Mutations in a minibinder against a MarR family regulator

The target is a DNA-binding MarR family transcriptional regulator from Micrococcales, or possibly one domain of it: MLVIMADNPLDDMLCFSLYAASRSVSQAYRAVLAEHDITYPQFLVLVSLHQSGEASVGELGAMMHLDSGTLSPLLQRLESRGYLTRERRPGNERVVVVALTPEGVTLRREVIAAVDCLAAAYGIEPGELGALLATLQRITTNMTELTATRKAVS

The starting design is a minibinder of 69 residues: QPNEGPSFIVAQRAFQATIAFAQAPDEKAAERTIAFMRVWIEENPDAFSLPYAKVGLKELEEAVRKHRQ

Predicted structure:
């Protein structure tokens, strides 16, 4: 990405800036993640399961801002490779629980360590990070709510 | 929660907690994050991300302190 091209007419657009940053970050992570043959969204699944090692499909979708149609293929590929299981909750078969296997826990640790080298490449000072995260989260919340409102009207 | 090692992702946890606290203050959740981050900082003294963890922890502690006043 030509991040220093000040005469690019798209650089004045907020939507393009978000798109370009997101795409560039994903591409950088993909290069590092290639050693483990996983995609950036699959990496996000692994990170999302970090505390308990498990979550429902619904919880993962909410955390990742993804619907089930996008999320299910990601989970299937990780499951087929032995990194997680998907099982219906005893007593409530509508809830599908995703859990890391021991191999999945090991993969998560290795992948998190592997991508840590990218931290310096962001070029964000410690004092800037909190405000940046707050702004990005506000944009995500606002656009998600806008989309939900339009669906409810239609 | 197991130590995830010297990870920039883990170091950001306090920043996320501060944002959540500003939206809906939950002192128990904030104190759990504070306790986790204090241990993480002690266990990862050589991490590149240590300055981010320290700033994040300081901001979270300040947010809780201001809420209590």
């Amino acid at each position: 990405m030509l991040v220093i091209m000040a005469d690019n007419p798209l650089d004045d657009m907020l939507c393009f800036s978000l798109y370009a940053a997101s795409r560039s970050v994903s591409q950088a992570y993909r290069a590092v993640l290639a050693e483990h043959d996983i995609t950036y969204p699959q990496f996000l699944v692994l990170v999302s399961l970090h505390q308990s090692g498990e979550a429902s499909v619904g919880e993962l979708g909410a955390m990742m801002h993804l619907d089930s149609g996008t999320l299910s293929p990601l989970l299937q590929r990780l499951e087929s490779r032995g990194y997680l299981t998907r099982e219906r909750r005893p007593g409530n078969e509508r809830v599908v629980v995703v859990a890391l296997t021991p191999e999945g826990v090991t993969l998560r640790r290795e992948v998190i360590a592997a991508v840590d080298c990218l931290a310096a490449a962001y070029g964000i000072e410690p004092g800037e990070l909190g405000a940046l995260l707050a702004t990005l989260q506000r944009i995500t919340t606002n656009m998600t709510e806008l989309t939900a409102t339009r669906k409810a009207v239609s | 929660q197991p130590n995830e090692g010297p990870s920039f992702i883990v170091a950001q946890r306090a920043f996320q907690a501060t944002i959540a606290f500003a939206q809906a203050p939950d002192e128990k959740a904030a104190e759990r994050t504070i306790a986790f981050m204090r241990v993480w900082i002690e266990e990862n003294p050589d991490a590149f991300s240590l300055p981010y963890a320290k700033v994040g922890l300081k901001e979270l502690e300040e947010a809780v302190r201001k809420h209590r006043q």

The site is mostly helical. The binder's first helix lies against target residues between Asp116 and Ala134 and also reaches target Phe43 and Val47. Its third helix and the preceding loop meet the target between Ala119 and Pro126. All structures and effects described here come from a predictive model, and none is measured. Each mutant is made from the incumbent, the best design so far, and compared with it. Mutations are always in the binder.

E4D/F15Y changes loop residue Glu4, which grazes target His50, Arg108 and Ile112, and first-helix Phe15, which rests on target Leu129, Gly130 and Leu133. Predicted binding is improved, and the mutant becomes the incumbent. Asp4 forms a salt bridge with Arg108 and sits against Ile112, while Tyr15 keeps the ring's contacts and adds a hydrogen bond to the target's Pro126 backbone. Either new polar interaction could account for the gain.

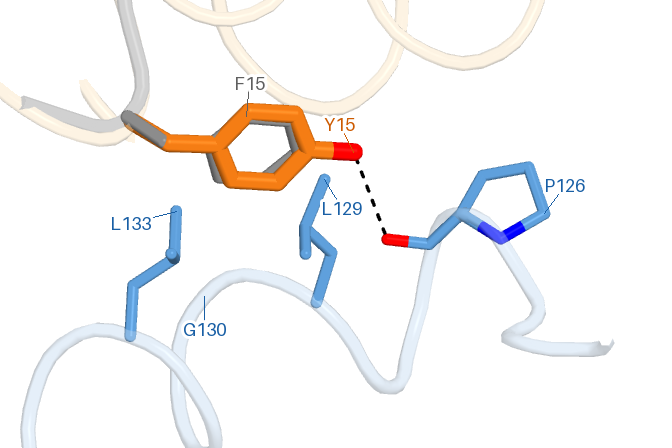
F15Y, with the old side chain gray, the new one orange, and target Pro126, Leu129, Gly130 and Leu133 blue. Here and below, any dashes link polar atoms that lie close in one sampled model; the text counts only contacts that most of the models share.

R13Q/F48Y alters first-helix Arg13, which leans on target Gln51, and loop residue Phe48, which covers target Ala119 and Ala120. The pair is computed to be favorable and is carried forward. Gln13 has no stable partner, but Tyr48 shifts onto target Asp116 and Cys117, with a backbone hydrogen bond to Asp116. Binder Ser7 and Ser49 also gain hydrogen bonds to Asp116, and binder Tyr52 gains one to the Ala119 backbone. The loop seems to settle into a position that supports a wider polar network.

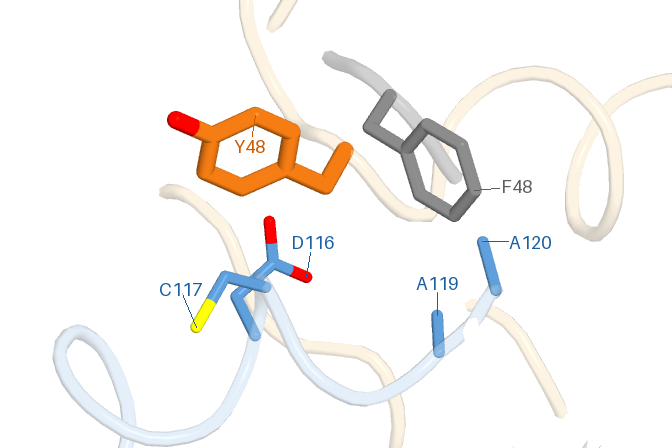
F48Y beside target Asp116, Cys117, Ala119 and Ala120.

P6K/F8W replaces loop residue Pro6, which lies against target Asp116, and first-helix Phe8, whose backbone bonds to Asp116 while its ring sits among target Ala119, Tyr122 and Leu129. Predicted binding is essentially unchanged, so the incumbent stays. Both new residues keep those contacts, and Trp8 adds a hydrogen bond to target Tyr29. Binder Ser7 gains target Ile112, but binder Ile9 and Tyr52 lose target Val47 and Leu129 respectively, so gains and losses may cancel.

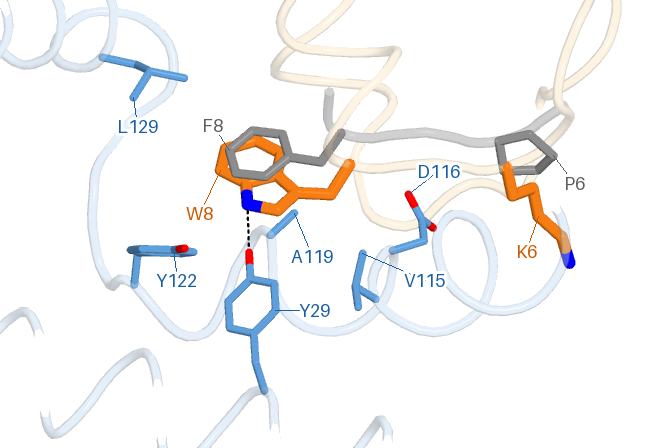
P6K/F8W with target Tyr29, Asp116, Ala119, Tyr122 and Leu129.

N3Y/A24G affects two loop residues: Asn3 brushes target Arg109, and Ala24 has no lasting contact. The modelled interface improves, making this mutant the incumbent. Tyr3 lies against target His50 and hydrogen-bonds to it, although the salt bridge from binder Asp4 to target Arg108 disappears. Gly24 stays off the interface, so the tyrosine is the more visible explanation, but the two mutations are not tested apart.

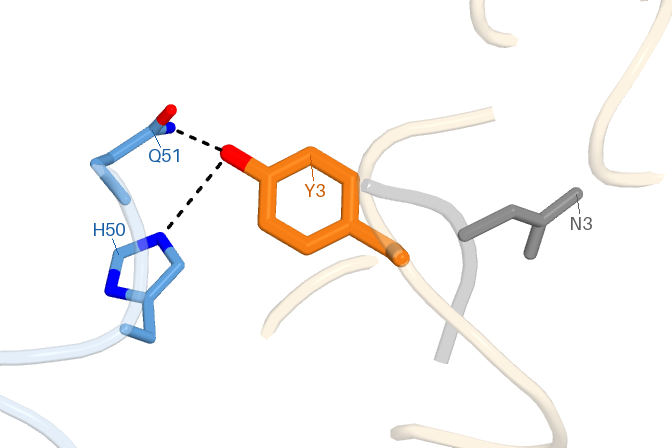
N3Y near target His50 and Gln51.

Q12R/Y52F changes first-helix Gln12, at the fringe of target Leu129 and Leu133, and third-helix Tyr52, which hydrogen-bonds to the backbone of target Ala119 and Ile124 and contacts Ala119, Pro126 and Leu129. Predicted binding is greatly reduced, and the model cannot place the binder reliably. Phenylalanine lacks the hydroxyl for those bonds, a plausible cause, though the longer, charged Arg12 may contribute.

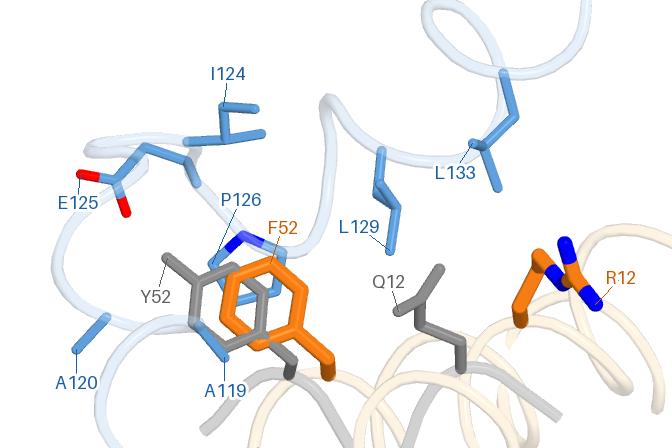
Q12R/Y52F with target Ala119, Ile124, Pro126, Leu129 and Leu133.

P6V/Y48I puts branched aliphatic residues at two loop positions touching target Asp116, where Tyr48 also makes its backbone bond and reaches Cys117. The predicted effect is strongly negative. Val6 only skims target Ile112, Ile48 keeps just faint contacts, and binder Ser7 and Ser49 lose their backbone bonds to Asp116. These replacements may fail to hold the loops in shape around the aspartate.

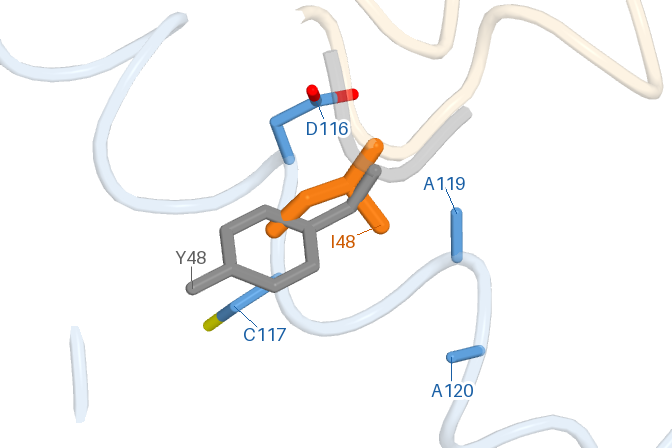
Y48I against target Asp116, Cys117, Ala119 and Ala120.

Y3E/S49D replaces Tyr3, the partner of target His50, and third-helix Ser49, which bonds to target Asp116 through both backbone and side chain. The mutant is far less likely to bind, by the model, and has no dependable pose. Asp49 would probably be repelled by Asp116, and Glu3 gives up the ring that rests on His50.

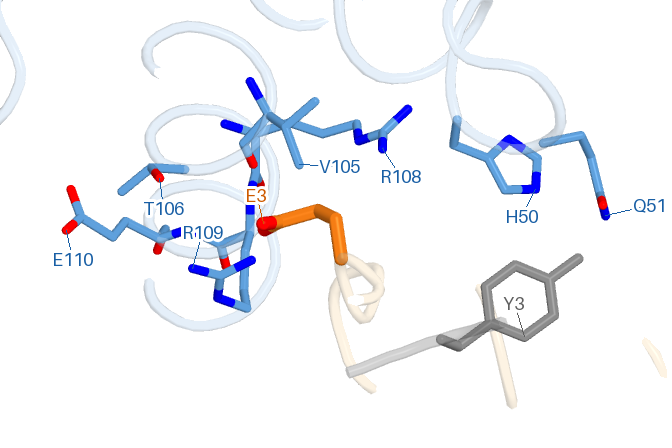
Y3E laid onto the earlier design's pose, near target His50, Gln51, Arg108 and Arg109.

S7N/F8R changes loop residue Ser7 and its neighbor Phe8, both bonded through their backbones to target Asp116. The modelled interface deteriorates sharply. Asn7 moves to target Gln51 and Arg108, Arg8 hardly reaches target Ile112, and binder Tyr3, Pro6 and Tyr52 all lose interactions. This suggests a displaced binder, perhaps because a charged side chain suits Phe8's hydrophobic patch poorly.

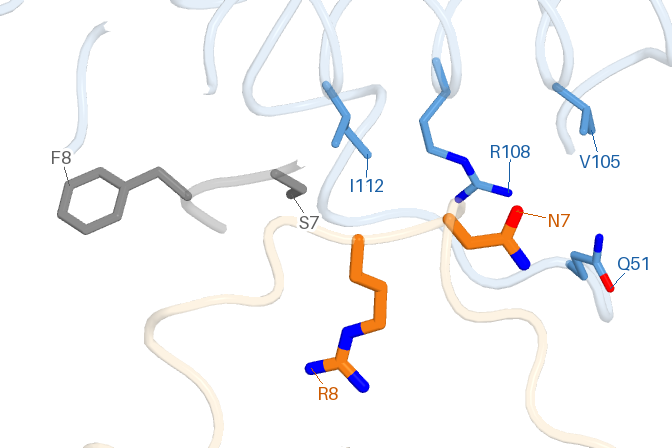
S7N/F8R, with the old binder laid onto the new pose, beside target Gln51, Val105, Arg108 and Ile112.

F8L/A47T exchanges the ring on target Ala119, Tyr122 and Leu129 for leucine and enlarges loop residue Ala47, which grazes target Asp116. This is computed to be highly unfavorable. Leu8 no longer reaches Leu129. Thr47 bonds to Asp116 and binder Asp4 regains its salt bridge, but binder Pro6 leaves Asp116 and Ser49 loses its backbone bond there. The new polar contacts apparently cannot offset the disturbed fit.

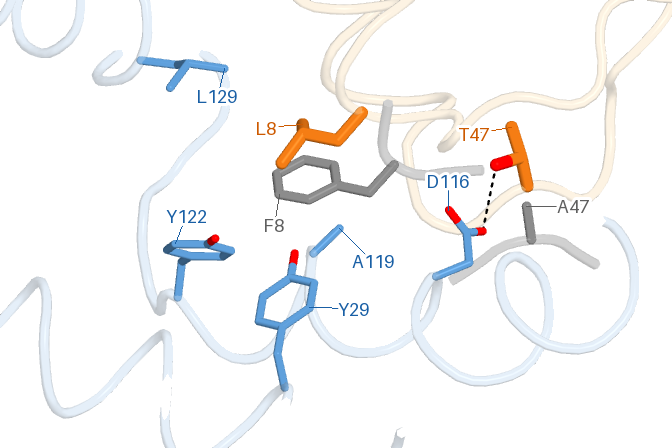
F8L/A47T with target Tyr29, Asp116, Ala119, Tyr122 and Leu129.

P6E/E59D alters Pro6, on target Asp116, and third-helix Glu59, in marginal contact with target Gly127. Predicted binding is much reduced, and no trustworthy arrangement emerges. Glu6 would loosen the loop and bring a negative charge close to Asp116, though an effect of Asp59 on its helix cannot be excluded.

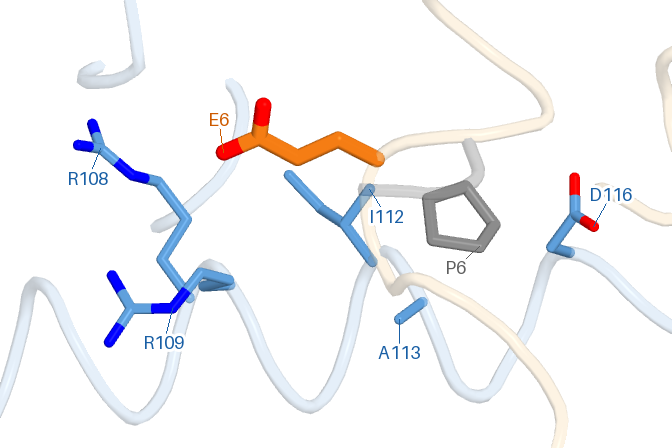
P6E laid onto the earlier design's pose, near target Arg109, Ile112, Ala113 and Asp116.

P6F/F8Q puts a ring in place of the proline on target Asp116 and an amide in place of the ring on target Ala119, Tyr122 and Leu129. The predicted effect is large and negative, with the binder's position left uncertain. Likely contributors are a polar group facing a nonpolar patch and a bulky residue where the compact proline sat.

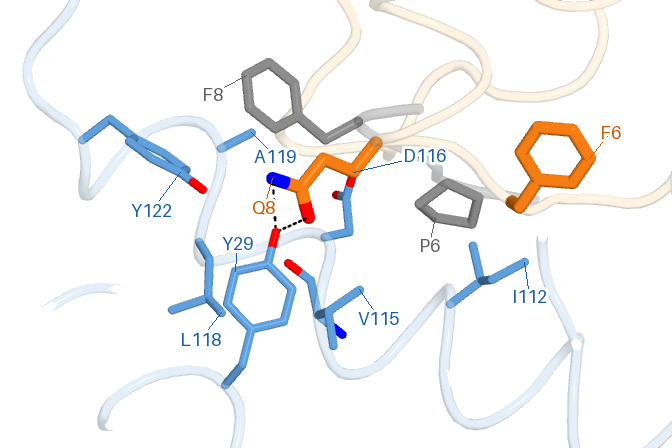
P6F/F8Q among target Tyr29, Ile112, Asp116, Ala119 and Tyr122.

Q16K/I19V lies further along the first helix, where Gln16 hydrogen-bonds to target Gln137 and Ile19 covers target Leu133 and Ala134. The modelled interface deteriorates greatly. Lys16 finds no steady partner and the shorter Val19 keeps only Ala134, although binder Ile9 picks up target Phe43. Both mutations may weaken the hold of this end of the helix.

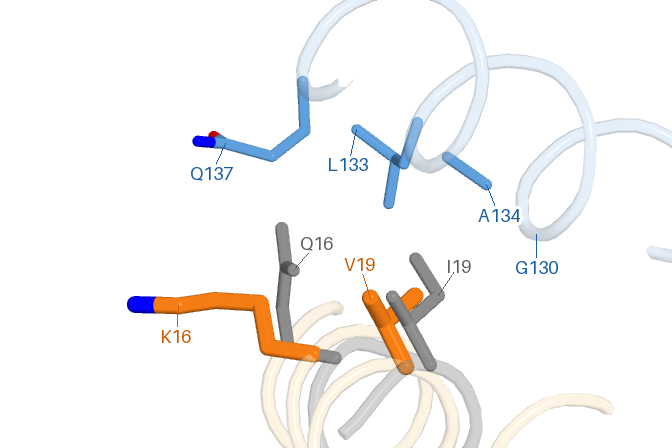
Q16K/I19V facing target Gly130, Leu133, Ala134 and Gln137.

Y52M/E59D replaces the tyrosine bonded to the target's Ala119 and Ile124 backbone and shortens Glu59, near target Gly127. By the model, this mutant is much less likely to bind, and its placement is unreliable. Methionine is hydrophobic but has neither ring nor hydroxyl, which may explain the loss. Asp59 is again a possible contributor.

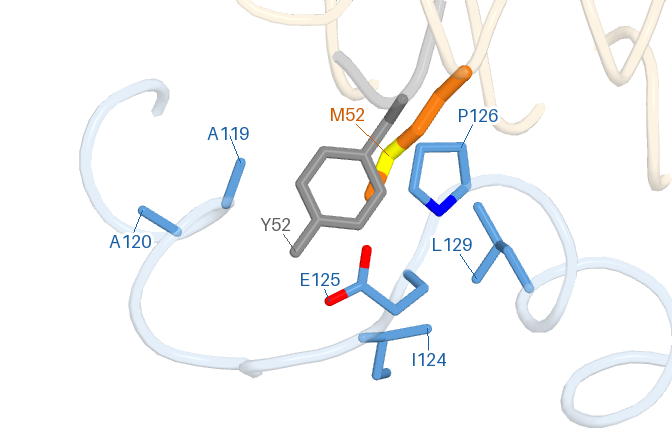
Y52M beside target Ala119, Ile124, Pro126 and Leu129.

F8W/A47S enlarges the ring on target Ala119, Tyr122 and Leu129 and adds a hydroxyl to Ala47, at the edge of target Asp116. The pair is computed to be very unfavorable. Trp8 keeps only Ala119, while Ser47 remains peripheral. Binder Pro6 slides from Asp116 to target Val47 and Ile112, and binder Ser49 loses its backbone bond. Since Trp8 is tolerated in P6K/F8W, its fit may depend on the accompanying residues, or Ser47 may be responsible.

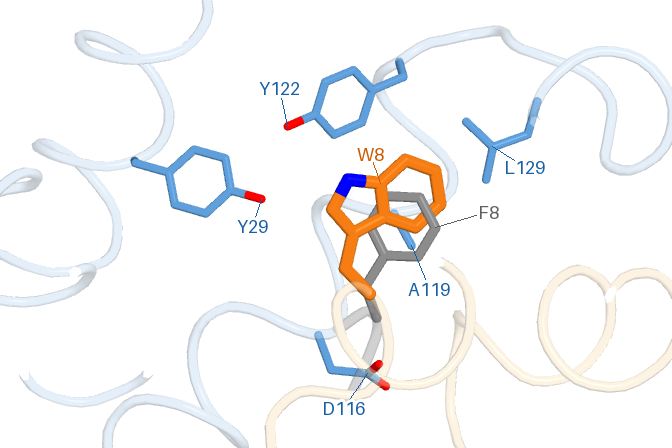
F8W with target Tyr29, Asp116, Ala119, Tyr122 and Leu129.

F8W/I19R combines the same ring enlargement with replacement of Ile19, which rests on target Leu133 and Ala134. Predicted binding is severely reduced, and the model settles on no clear pose. Arginine is probably a poor match for that nonpolar surface, but its effect cannot be separated from that of Trp8.

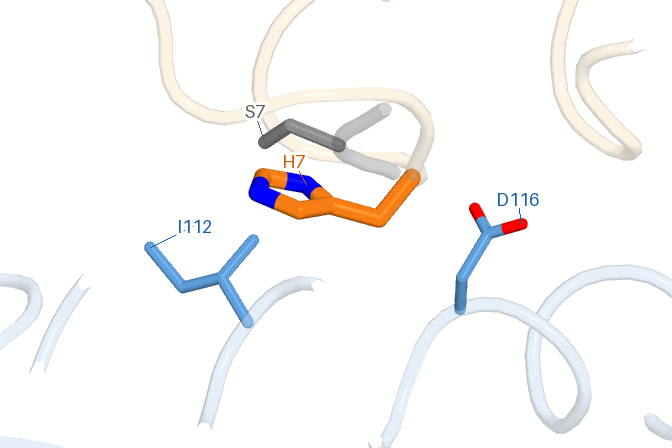
S7H beside target Ile112 and Asp116.



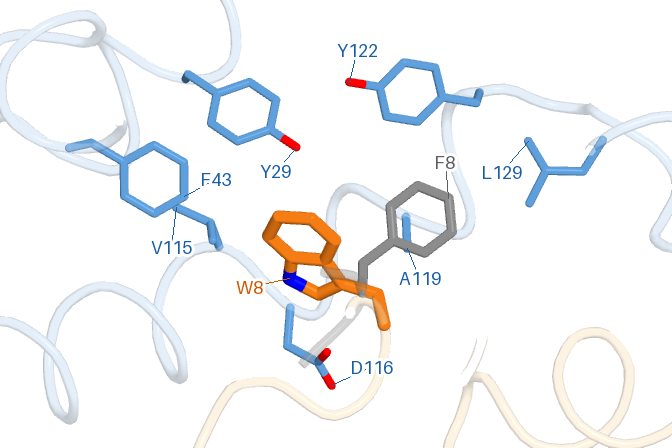
F8W among target Tyr29, Phe43, Asp116, Ala119, Tyr122 and Leu129.

S7H/I19A, tried just before F8W/I19R, changes Ser7, whose backbone bonds to target Asp116, and Ile19, on target Leu133 and Ala134. The predicted effect is strongly negative, and the binder cannot be placed with confidence. Histidine may crowd the loop, while alanine is probably too short to cover the patch.

F8A/Y48H removes the ring on target Ala119, Tyr122 and Leu129 and shrinks the one on target Asp116 and Cys117. The modelled interface deteriorates markedly. Both backbone bonds to Asp116 survive and His48 keeps the tyrosine's partners, but Ala8 lies against Ala119 alone. Lost hydrophobic burial at position 8 is the apparent cost, though His48 may also matter.

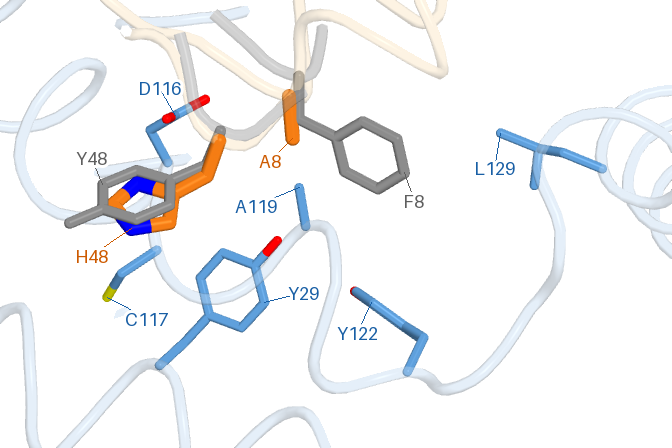
F8A/Y48H with target Asp116, Cys117, Ala119, Tyr122 and Leu129.

Y15F/Y48F takes the hydroxyls from Tyr15, bonded to the target's Pro126 backbone, and Tyr48, seated on target Asp116 and Cys117. This is computed to be strongly unfavorable. Phe15 keeps its nonpolar contacts but loses the bond, Phe48 returns to target Ala119 and Ala120, and binder Ser49 loses its backbone bond to Asp116. At least one hydroxyl therefore seems important, whether as a bonding group or in positioning its ring.

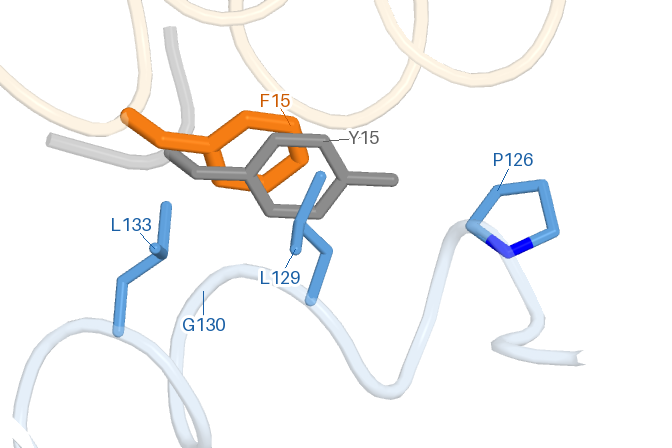
Y15F against target Pro126, Leu129, Gly130 and Leu133.

Y3Q/Y52I replaces the tyrosine on target His50 and the one bonded to the target's Ala119 and Ile124 backbone. The mutant is far less likely to bind, by the model, which offers no convincing complex. Ile52 cannot form side-chain hydrogen bonds and Gln3 lacks an aromatic face, so two separate anchors are probably weakened together.

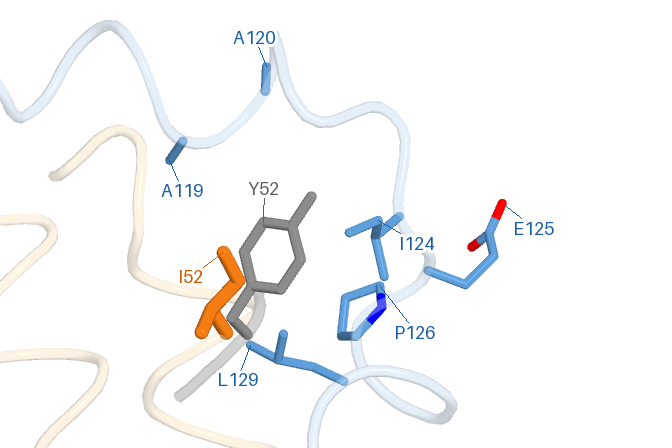
Y52I near target Ala119, Ile124, Pro126 and Leu129.

The best design overall carries E4D/F15Y, R13Q/F48Y and N3Y/A24G. Its interface is confidently modelled, and predicted binding is greatly improved over the start: QPYDGPSFIVAQQAYQATIAFAQGPDEKAAERTIAFMRVWIEENPDAYSLPYAKVGLKELEEAVRKHRQ

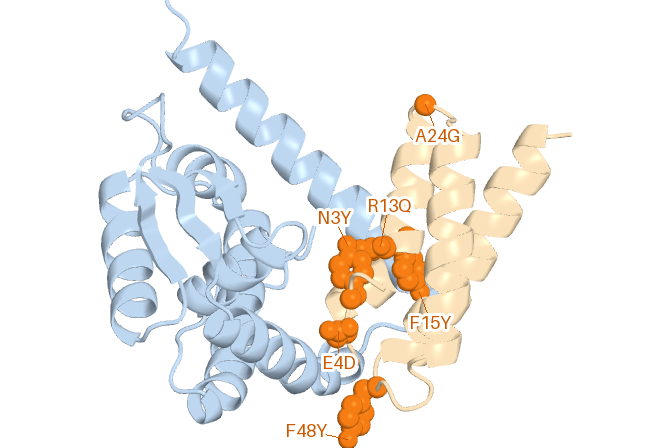
The final complex, with the target pale blue, the binder pale orange and side chains that differ from the start as orange spheres.

The predictions favor a binder that surrounds target Asp116 with hydrogen bonds, from the backbone at binder positions 7, 8, 48 and 49 and from the Ser49 side chain, with Pro6 and Tyr48 resting against it. They also favor hydrophobic cover along the first helix: Phe8 on target Ala119, Tyr122 and Leu129, Ile9 on target Val47 and Ile112, and Ile19 on target Leu133 and Ala134. Tyrosine suits positions that offer both a surface and a hydrogen-bond partner, as with binder Tyr3 at target His50, and binder Tyr15 and Tyr52 at the target backbone between Ala119 and Pro126. Binder Gln16 adds a bond to target Gln137.

The predictions disfavor acidic residues at binder positions 6 and 49, larger residues at 7, nonaromatic residues at 8, shorter or charged ones at 19, and replacement of the interface tyrosines. Trp8 is at best neutral, and both mutants with a hydroxyl at 47 fare poorly. Because every mutant carries two mutations, these preferences for single positions remain inferences.